The target is the phage gp6-like head-tail connector protein.

Target sequence: MADSDNSEAFSQISTQDMLDELNLDNTEENNKLMSDLIQDSALIIIHAVNNNLSASEVNSDKIFNRAVKALATQLYFDRTLSQGMSLGIQLMIDHLKGEYAEWPADQQN

Starting nanobody, numbered sequentially rather than by an antibody scheme: EVQLVESGGGLVQPGGSLRLSCAASGFTDEDYPLHWVRQAPGKGLEWIGRITPGGVARYAPSLKSLVTISRDNSKNTLYLQMNSLRAEDTATYYCVRRTYDEYRGIVEHWGQGTTVTVSS

In silico complex, binder last:
């Protein structure tokens, strides 16, 4: 376990459920791949939403978990996102940006 | 329709404490942070902090030791506890919610505010 702050962030997304939804065999290889994709997707979304956002702040958010699941699925089929992130995922990210945006820093004047 | 109503403001002496409330209505099934923001007379807006639906609060660094934000989900109420009040804490205090509208982008919903005056 390399990242203690994020170890609980993705417990709400079942790797097994994702393998079942994608009709993938429950092998060690598929479990590791999907776990890695879920973790990568969570980090991509957190970074897109707010770089200062902690896992504890967002890991119970239903839209966040849905976006992570959707992005992990897209990455499974298109590792490079050759056609860009899907519109549905982008709309979920935009929603999260609104909810978790840092309040504008006060003017430096 | 989201509606935010602040209360609990008033006149307090320096060194005193005060708890402000914000009654929120129109929640559906959203995981929305709620913010406290204040504006001193003749000054710009100052962000105080936010609290997530799960109760995780974040504060402006300069105010972290002086305020506590909490929420009571059973009453749909947000609280701001302020301690060791000073004249510079005189301001109108607002609760603010941000939502996303596909057409308009980020939309801010503001309460009318409640005024705190710290004066001897």
């Amino acid at each position: 376990m390399a990242d203690s702050d994020n170890s609980e962030a993705f417990s709400q997304i079942s790797t097994q459920d994702m393998l079942d939804e994608l009709n993938l065999d429950n092998t060690e290889e598929n479990n590791k791949l999907m776990s890695d994709l879920i973790q990568d997707s969570a980090l991509i979304i957190i970074h897109a939403v707010n770089n200062n956002l902690s896992a504890s702040e967002v890991n119970s958010d239903k839209i966040f978990n849905r976006a992570v699941k959707a992005l992990a699925t897209q990455l499974y089929f298109d590792r490079t996102l050759s056609q860009g992130m899907s519109l549905g995922i982008q709309l979920m990210i935009d929603h999260l940006k609104g909810e978790y945006a840092e309040w504008p820093a006060d003017q430096q004047n | 329709e989201v509606q935010l109503v602040e209360s609990g403001g008033g006149l307090v002496q320096p060194g005193g404490s005060l708890r402000l409330s914000c009654a929120a209505s129109g929640f559906t099934d959203e995981d929305y942070p709620l913010h406290w923001v204040r504006q001193a007379p003749g000054k710009g807006l100052e962000w105080i902090g936010r609290i997530t639906p799960g109760g995780v609060a974040r504060y402006a660094p300069s105010l972290k030791s002086l305020v506590t934000i909490s929420r009571d989900n059973s009453k749909n109420t947000l609280y701001l506890q302020m301690n060791s009040l000073r004249a510079e804490d005189t301001a109108t205090y607002y609760c603010v919610r941000r939502t996303y509208d596909e057409y308009r982008g980020i939309v801010e919903h503001w309460g009318q505010g409640t005024t705190v005056t710290v004066s001897s």

Every structure and outcome described here is computed, and none comes from measurement.

The first trial is Y100->R in the binder's CDR3, where the tyrosine lies against target D94 and H95. Predicted binding is weaker, and the variant cannot be placed reliably on the target. Arginine might seem a natural partner for the aspartate, but it apparently does not make up for the ring's packing on this helix.

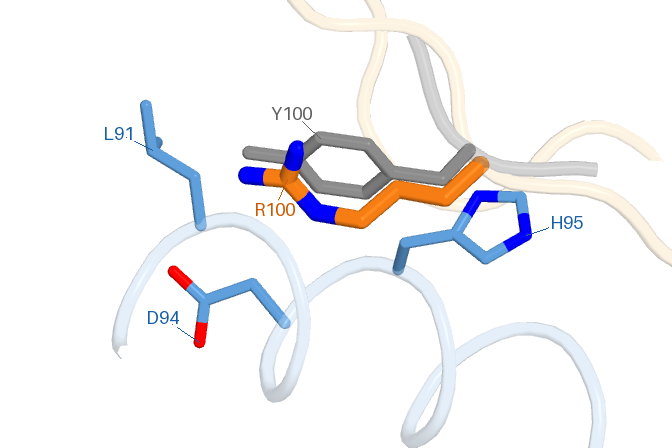
Binder Y100->R beside target L91, D94 and H95, with the old side chain gray, the new one orange and target residues blue. Here and below, any dashes link polar atoms that lie close in one sampled model; the description keeps to bonds found in a majority of the models.

Trial 2 makes R58->N in CDR2 of the starting design. The arginine forms salt bridges with target E57 and E102 and a hydrogen bond to the backbone of target N52. The substitution is predicted to be harmful, and no convincing complex forms. In this sequence context, a shorter, neutral side chain probably gives up useful attraction to the two glutamates.

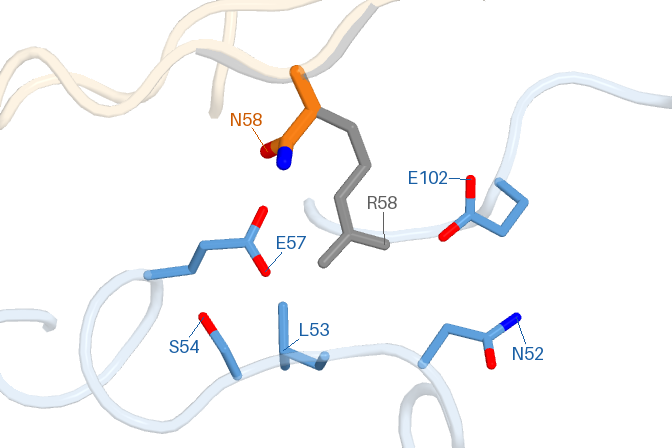
Binder R58->N laid onto the earlier pose, with target N52, L53, S54, E57 and E102.

Trial 3 combines T52->N, V56->Q and V96->W. Binder T52 rests on target E57 and Y100, binder V56 also on E57, and binder V96 on target W103. The modelled interface deteriorates badly, leaving the binding position uncertain. All three replacements are larger, so crowding is plausible, though the blame cannot be divided among them.

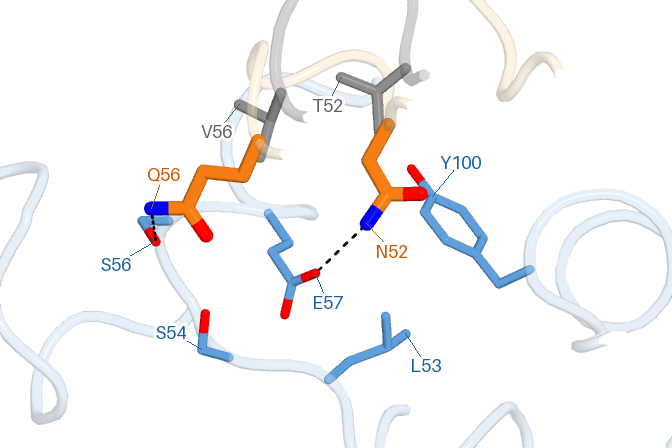
Binder T52->N and V56->Q near target L53, S54, S56, E57 and Y100.

In trial 4, R50->M, V56->D and R58->N change three CDR2 residues around target E57, which pairs with both arginines and touches the valine. Predicted binding is far weaker, with no dependable pose. Together the substitutions remove two positive charges and add a negative one, which is likely a poor match for an acidic patch.

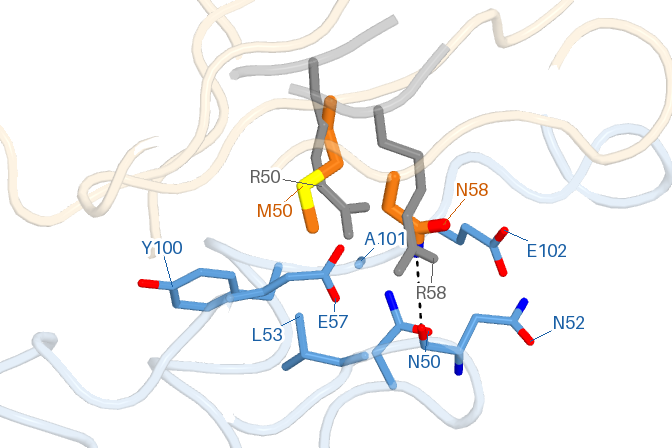
Binder R58->N and R50->M among target residues including N52, E57, Y100 and E102.

Trial 5 brings D31->R, R58->E and V96->I. Binder D31 in CDR1 only grazes target K62 and E99, while R58 bridges target E57 and E102 and V96 meets target W103. The set is predicted to be very harmful, and the nanobody has no clear placement. Repulsion between the new glutamate and the target's glutamates is a reasonable suspect, but it is not tested alone.

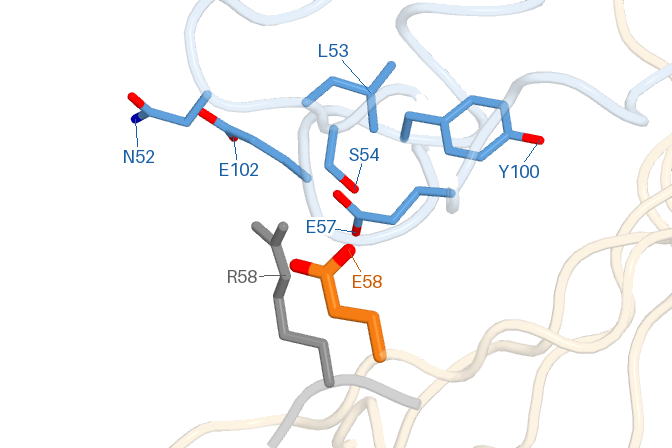
Binder R58->E facing target N52, L53, S54, E57, Y100 and E102.

Trial 6 is R98->A in CDR3, removing an arginine that lies against target W103 and hydrogen-bonds to the backbone of target E102. Predicted binding is about the same, and the starting sequence remains the working design. The nanobody adopts a different pose, however, with A98 against target G88 and L91. The tie therefore says little about whether the original arrangement can spare the arginine.

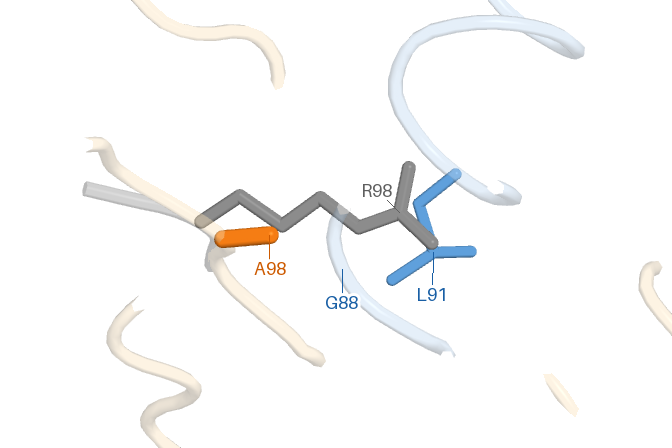
Binder R98->A near target G88 and L91, with the old binder laid onto the new pose.

With Y100->V, trial 7 returns to the binder tyrosine that covers target D94 and H95. The modelled interface deteriorates, and its geometry becomes unreliable. Valine is hydrophobic, but it is short and has no polar side-chain group, so it probably offers nothing in exchange for the ring's contacts.

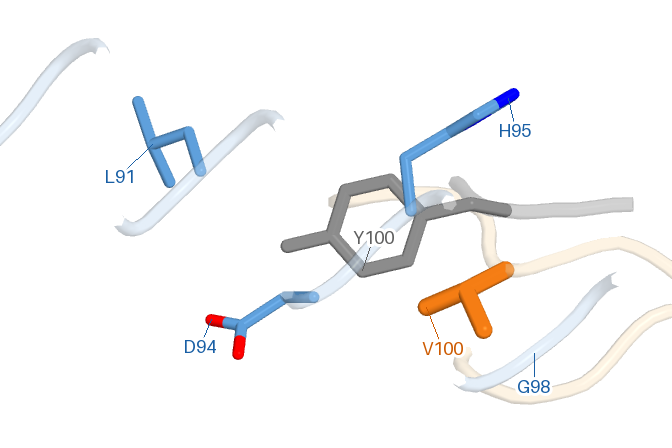
Binder Y100->V beside target L91, D94, H95 and G98.

Trial 8 pairs R58->P with R98->S. The first arginine engages target N52, E57 and E102, and the second target E102 and W103. Predicted binding is much weaker, and no trustworthy complex emerges. Both long side chains are lost, and proline may also distort the backbone at the end of CDR2.

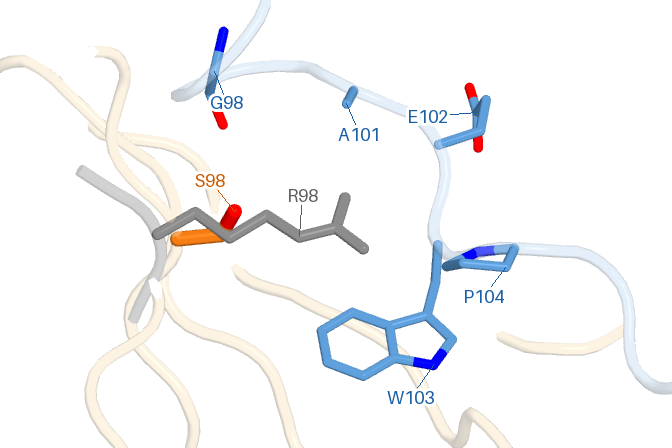
Binder R98->S laid onto the earlier pose, with target G98, A101, E102, W103 and P104.

Trial 9 makes D29->F in CDR1 and E102->K in CDR3. Binder D29 has no consistent contact with the target, and binder E102 just brushes target L91. The pair is predicted to be helpful and enters the working design. Neither new residue holds a steady contact, so the contacts do not explain the gain. A less negative binder may suit this acidic site, or the loops may settle differently.

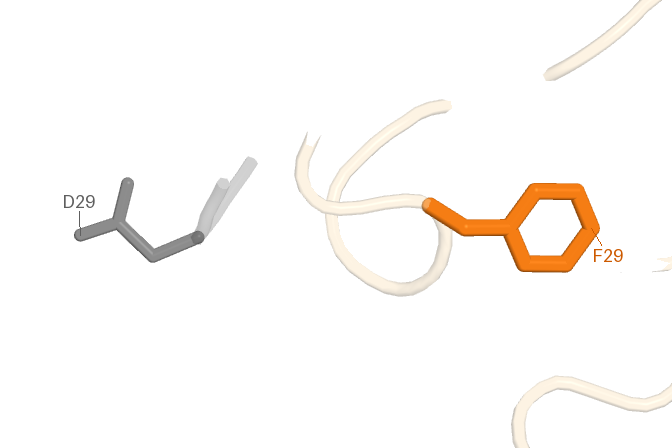
Binder D29->F, with the old binder laid onto the new pose and no target residue near enough to draw.

Trial 10 is T52->G in CDR2, where the threonine touches target E57 and Y100 and hydrogen-bonds to the E57 backbone. The modelled interface improves, and the glycine is kept. It scarcely reaches E57 itself, but other binder residues gain: H35 hydrogen-bonds to the backbone of target E99, R50 forms a salt bridge with target E102, and V56 meets target S56. Removing the side chain seems to let the surrounding surface sit better.

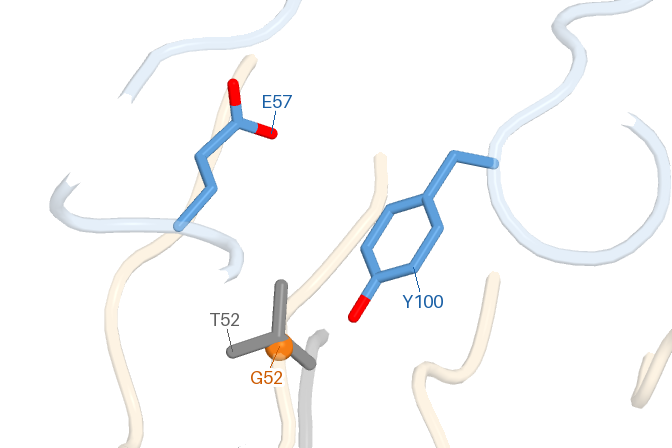
Binder T52->G next to target E57 and Y100.

Two residues along, trial 11 makes G54->V at a binder glycine in glancing contact with target S60. This is predicted to be very harmful. The valine does pack against S60, so the extra contact evidently does not pay for some other cost. One possibility is that the CDR2 turn accommodates a branched side chain poorly.

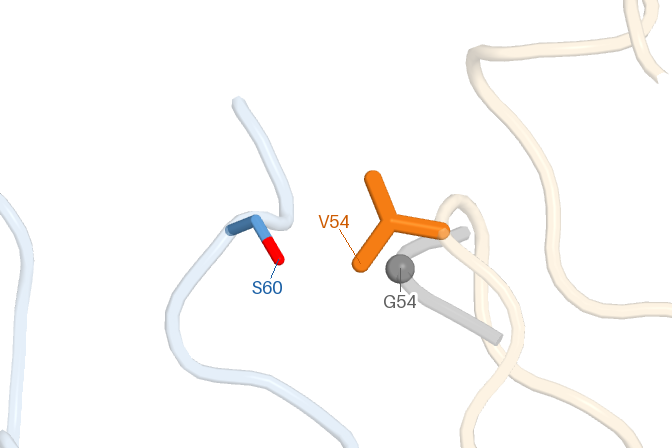
Binder G54->V beside target S60.

Trial 12 tries G54->P at the same glycine near target S60. The substitution is predicted to be harmless but brings no clear gain, so the working design keeps glycine. Proline contacts target E57, V58 and S60, and binder Y100 gains a backbone hydrogen bond to target H95. There is evidently room for a side chain here. Glycine and proline are both common in turns, which suggests that loop shape matters more than size.

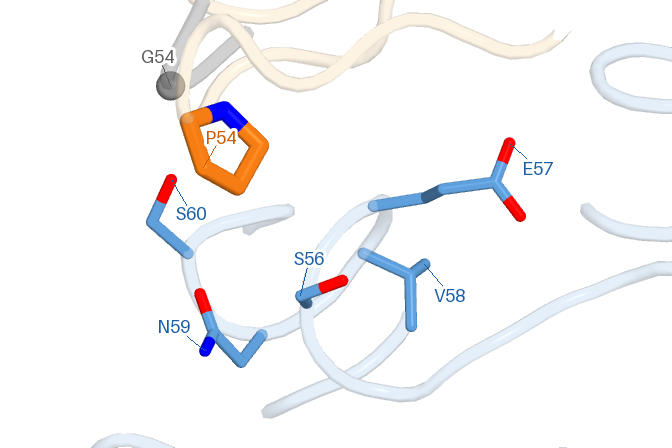
Binder G54->P with target S56, E57, V58, N59 and S60.

Trial 13 combines R50->Y, R98->F and Y100->T. Binder R50 now bridges target E57 and E102 and hydrogen-bonds to the backbone of target Y100. Binder R98 lies on target W103, and binder Y100 on target D94 and H95. Predicted binding is far weaker, without a credible pose. Losing the charge pairing at position 50 could well be costly, although either CDR3 change may contribute.

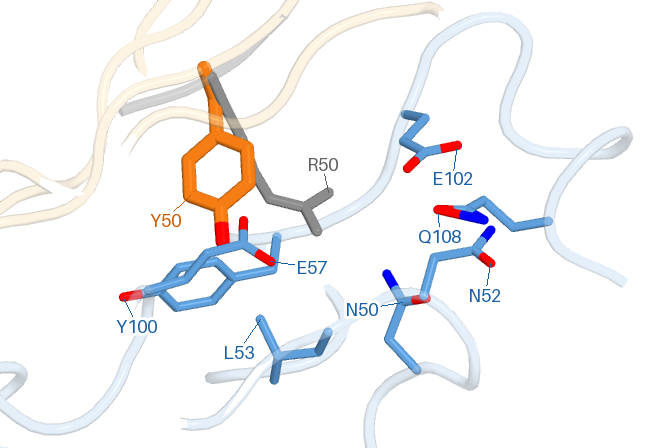
Binder R50->Y laid onto the earlier pose, among target residues including N52, E57, Y100 and E102.

In trial 14, V56->L lengthens the CDR2 residue that sits against target S56 and E57. The modelled interface deteriorates. Leucine keeps the contact with S56 but loses E57, while binder W110 picks up packing on target W103. The compact valine probably fits this spot on the helix better.

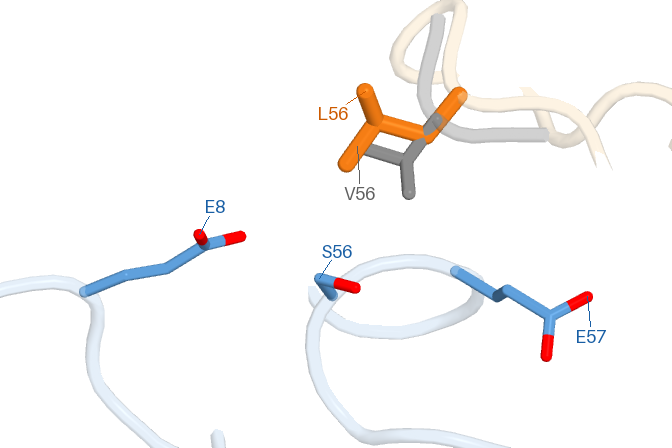
Binder V56->L near target E8, S56 and E57.

Trial 15 is G54->E, again at the binder glycine that skims target S60. Predicted binding is much weaker, even though the glutamate packs against and hydrogen-bonds to S60, and binder L45 reaches target Q107. As with valine, the turn may be strained. A negative charge near the target's acidic residues could add to the penalty.

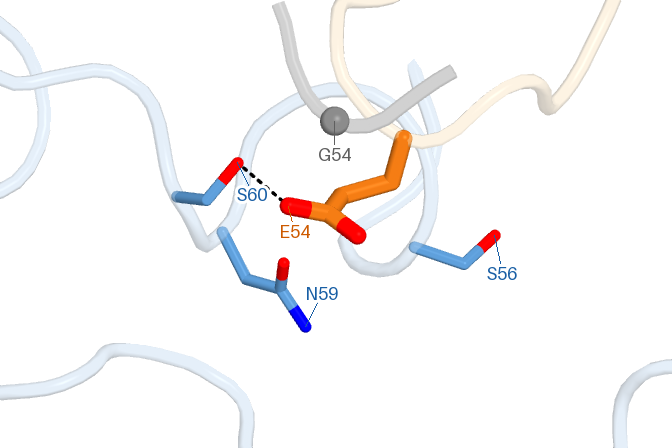
Binder G54->E with target S56, N59 and S60.

Trial 16 makes R58->N, Y100->N and K102->E. Binder R58 contacts target N52 and forms a salt bridge with target E57, binder Y100 covers target D94 and H95, and binder K102 has no stable partner. The combination is predicted to be helpful and becomes the working design.

Binder N58 keeps the hydrogen bond to the target N52 backbone and makes one to E57. Binder N100 hydrogen-bonds to the backbone of target D94 and, through its own backbone, to H95, while the restored E102 grazes target L91. Binder R98 now hydrogen-bonds to the backbone of target G98 and lies against G98 and A101, as binder I106 loses its contact with G98. R58->N was predicted to be harmful alone in the starting design, so its effect appears to depend on context, perhaps because R50 now also engages target E102. No single substitution can take the credit.

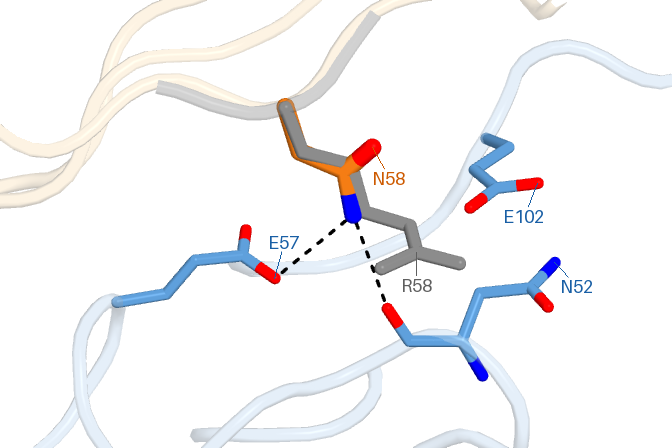
Binder R58->N beside target N52, E57 and E102.

Trial 17 combines P33->V, V96->I and R98->K. Binder P33 in CDR1 rests on target E99 and Y100, V96 on target W103, and R98 on target G98, A101 and W103. The modelled interface deteriorates sharply. V33 and I96 keep the same partners, but lysine retains only W103. Binder Y32 and H35 lose their packing on target E99 and Y100 respectively, though binder N100 gains target G98. Lysine may be unable to reproduce arginine's hydrogen bonding, and losing proline may loosen CDR1, but these effects cannot be separated.

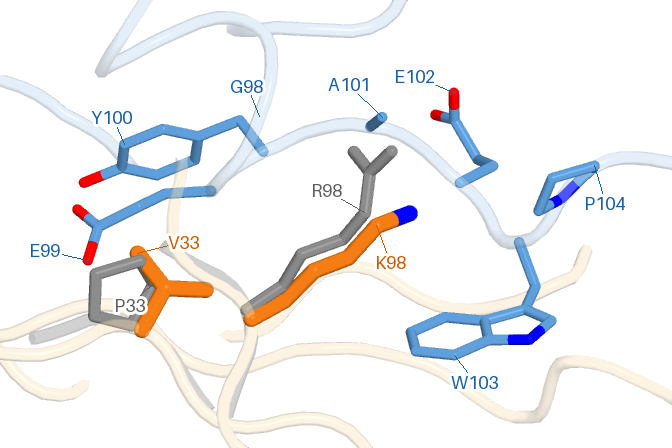
Binder R98->K and P33->V along target residues G98 to P104.

Trial 18 makes V96->Y and R98->T, at two binder residues that touch target W103, with the arginine also holding target G98 and A101. The pair is predicted to be very harmful, and the nanobody cannot be positioned with any certainty. Tyrosine may crowd the tryptophan, while threonine is probably too short to replace the arginine's contacts.

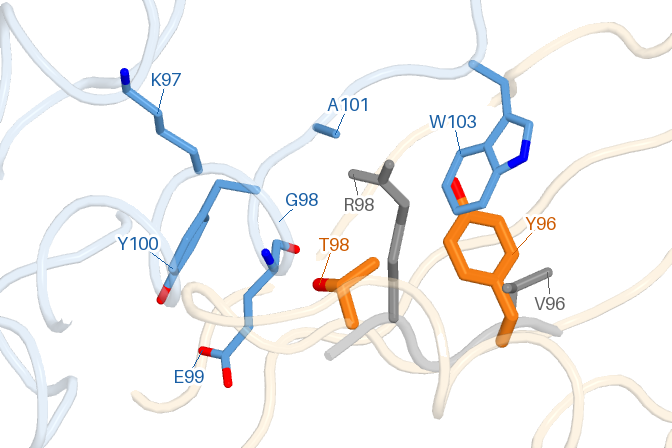
Binder R98->T and V96->Y laid onto the earlier pose, with target residues including G98, A101 and W103.

The best design in the series is that of trial 16: EVQLVESGGGLVQPGGSLRLSCAASGFTFEDYPLHWVRQAPGKGLEWIGRIGPGGVANYAPSLKSLVTISRDNSKNTLYLQMNSLRAEDTATYYCVRRTNDEYRGIVEHWGQGTTVTVSS

It differs from the start by D29->F, T52->G, R58->N and Y100->N. Its predicted binding is far stronger than the starting design's, although the interface is modelled with only moderate confidence.

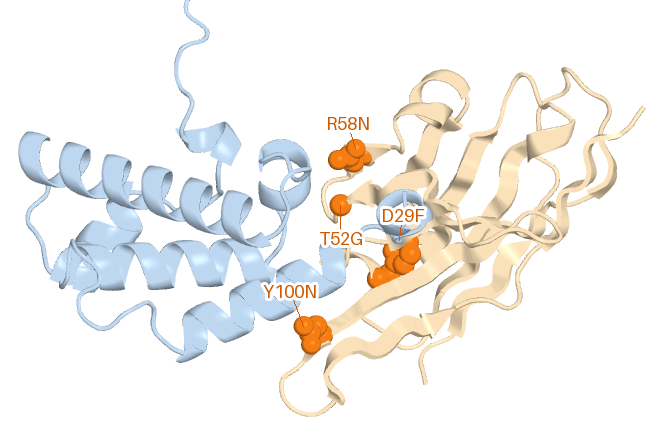
The whole final complex, with the target pale blue, the binder pale orange and side chains that differ from the start as orange spheres.

The predictions favor a binder that surrounds target W103 with H35, V37, W47, V96, R98, E108 and W110, so the framework matters alongside the loops. In CDR1, Y32 and P33 cover target E99, P33 also meets target Y100, and D31 pairs with target K62. Valine at binder position 96 and arginine at 98 are the safer choices, though larger residues at 96 appear only alongside other substitutions.

Opposite target E57 and E102, the predictions favor a positive R50, supported by a compact V56 and a hydrogen-bond donor at binder position 58. Binder position 100 does best with a residue that engages target D94 and H95, by ring packing or, in the final combination, asparagine's hydrogen bonds. CDR2 is favored with glycine at 52 and glycine or proline at 54. On these predictions, the things to avoid are added acidic residues in CDR2, valine at 54, leucine at 56, and arginine or valine at 100.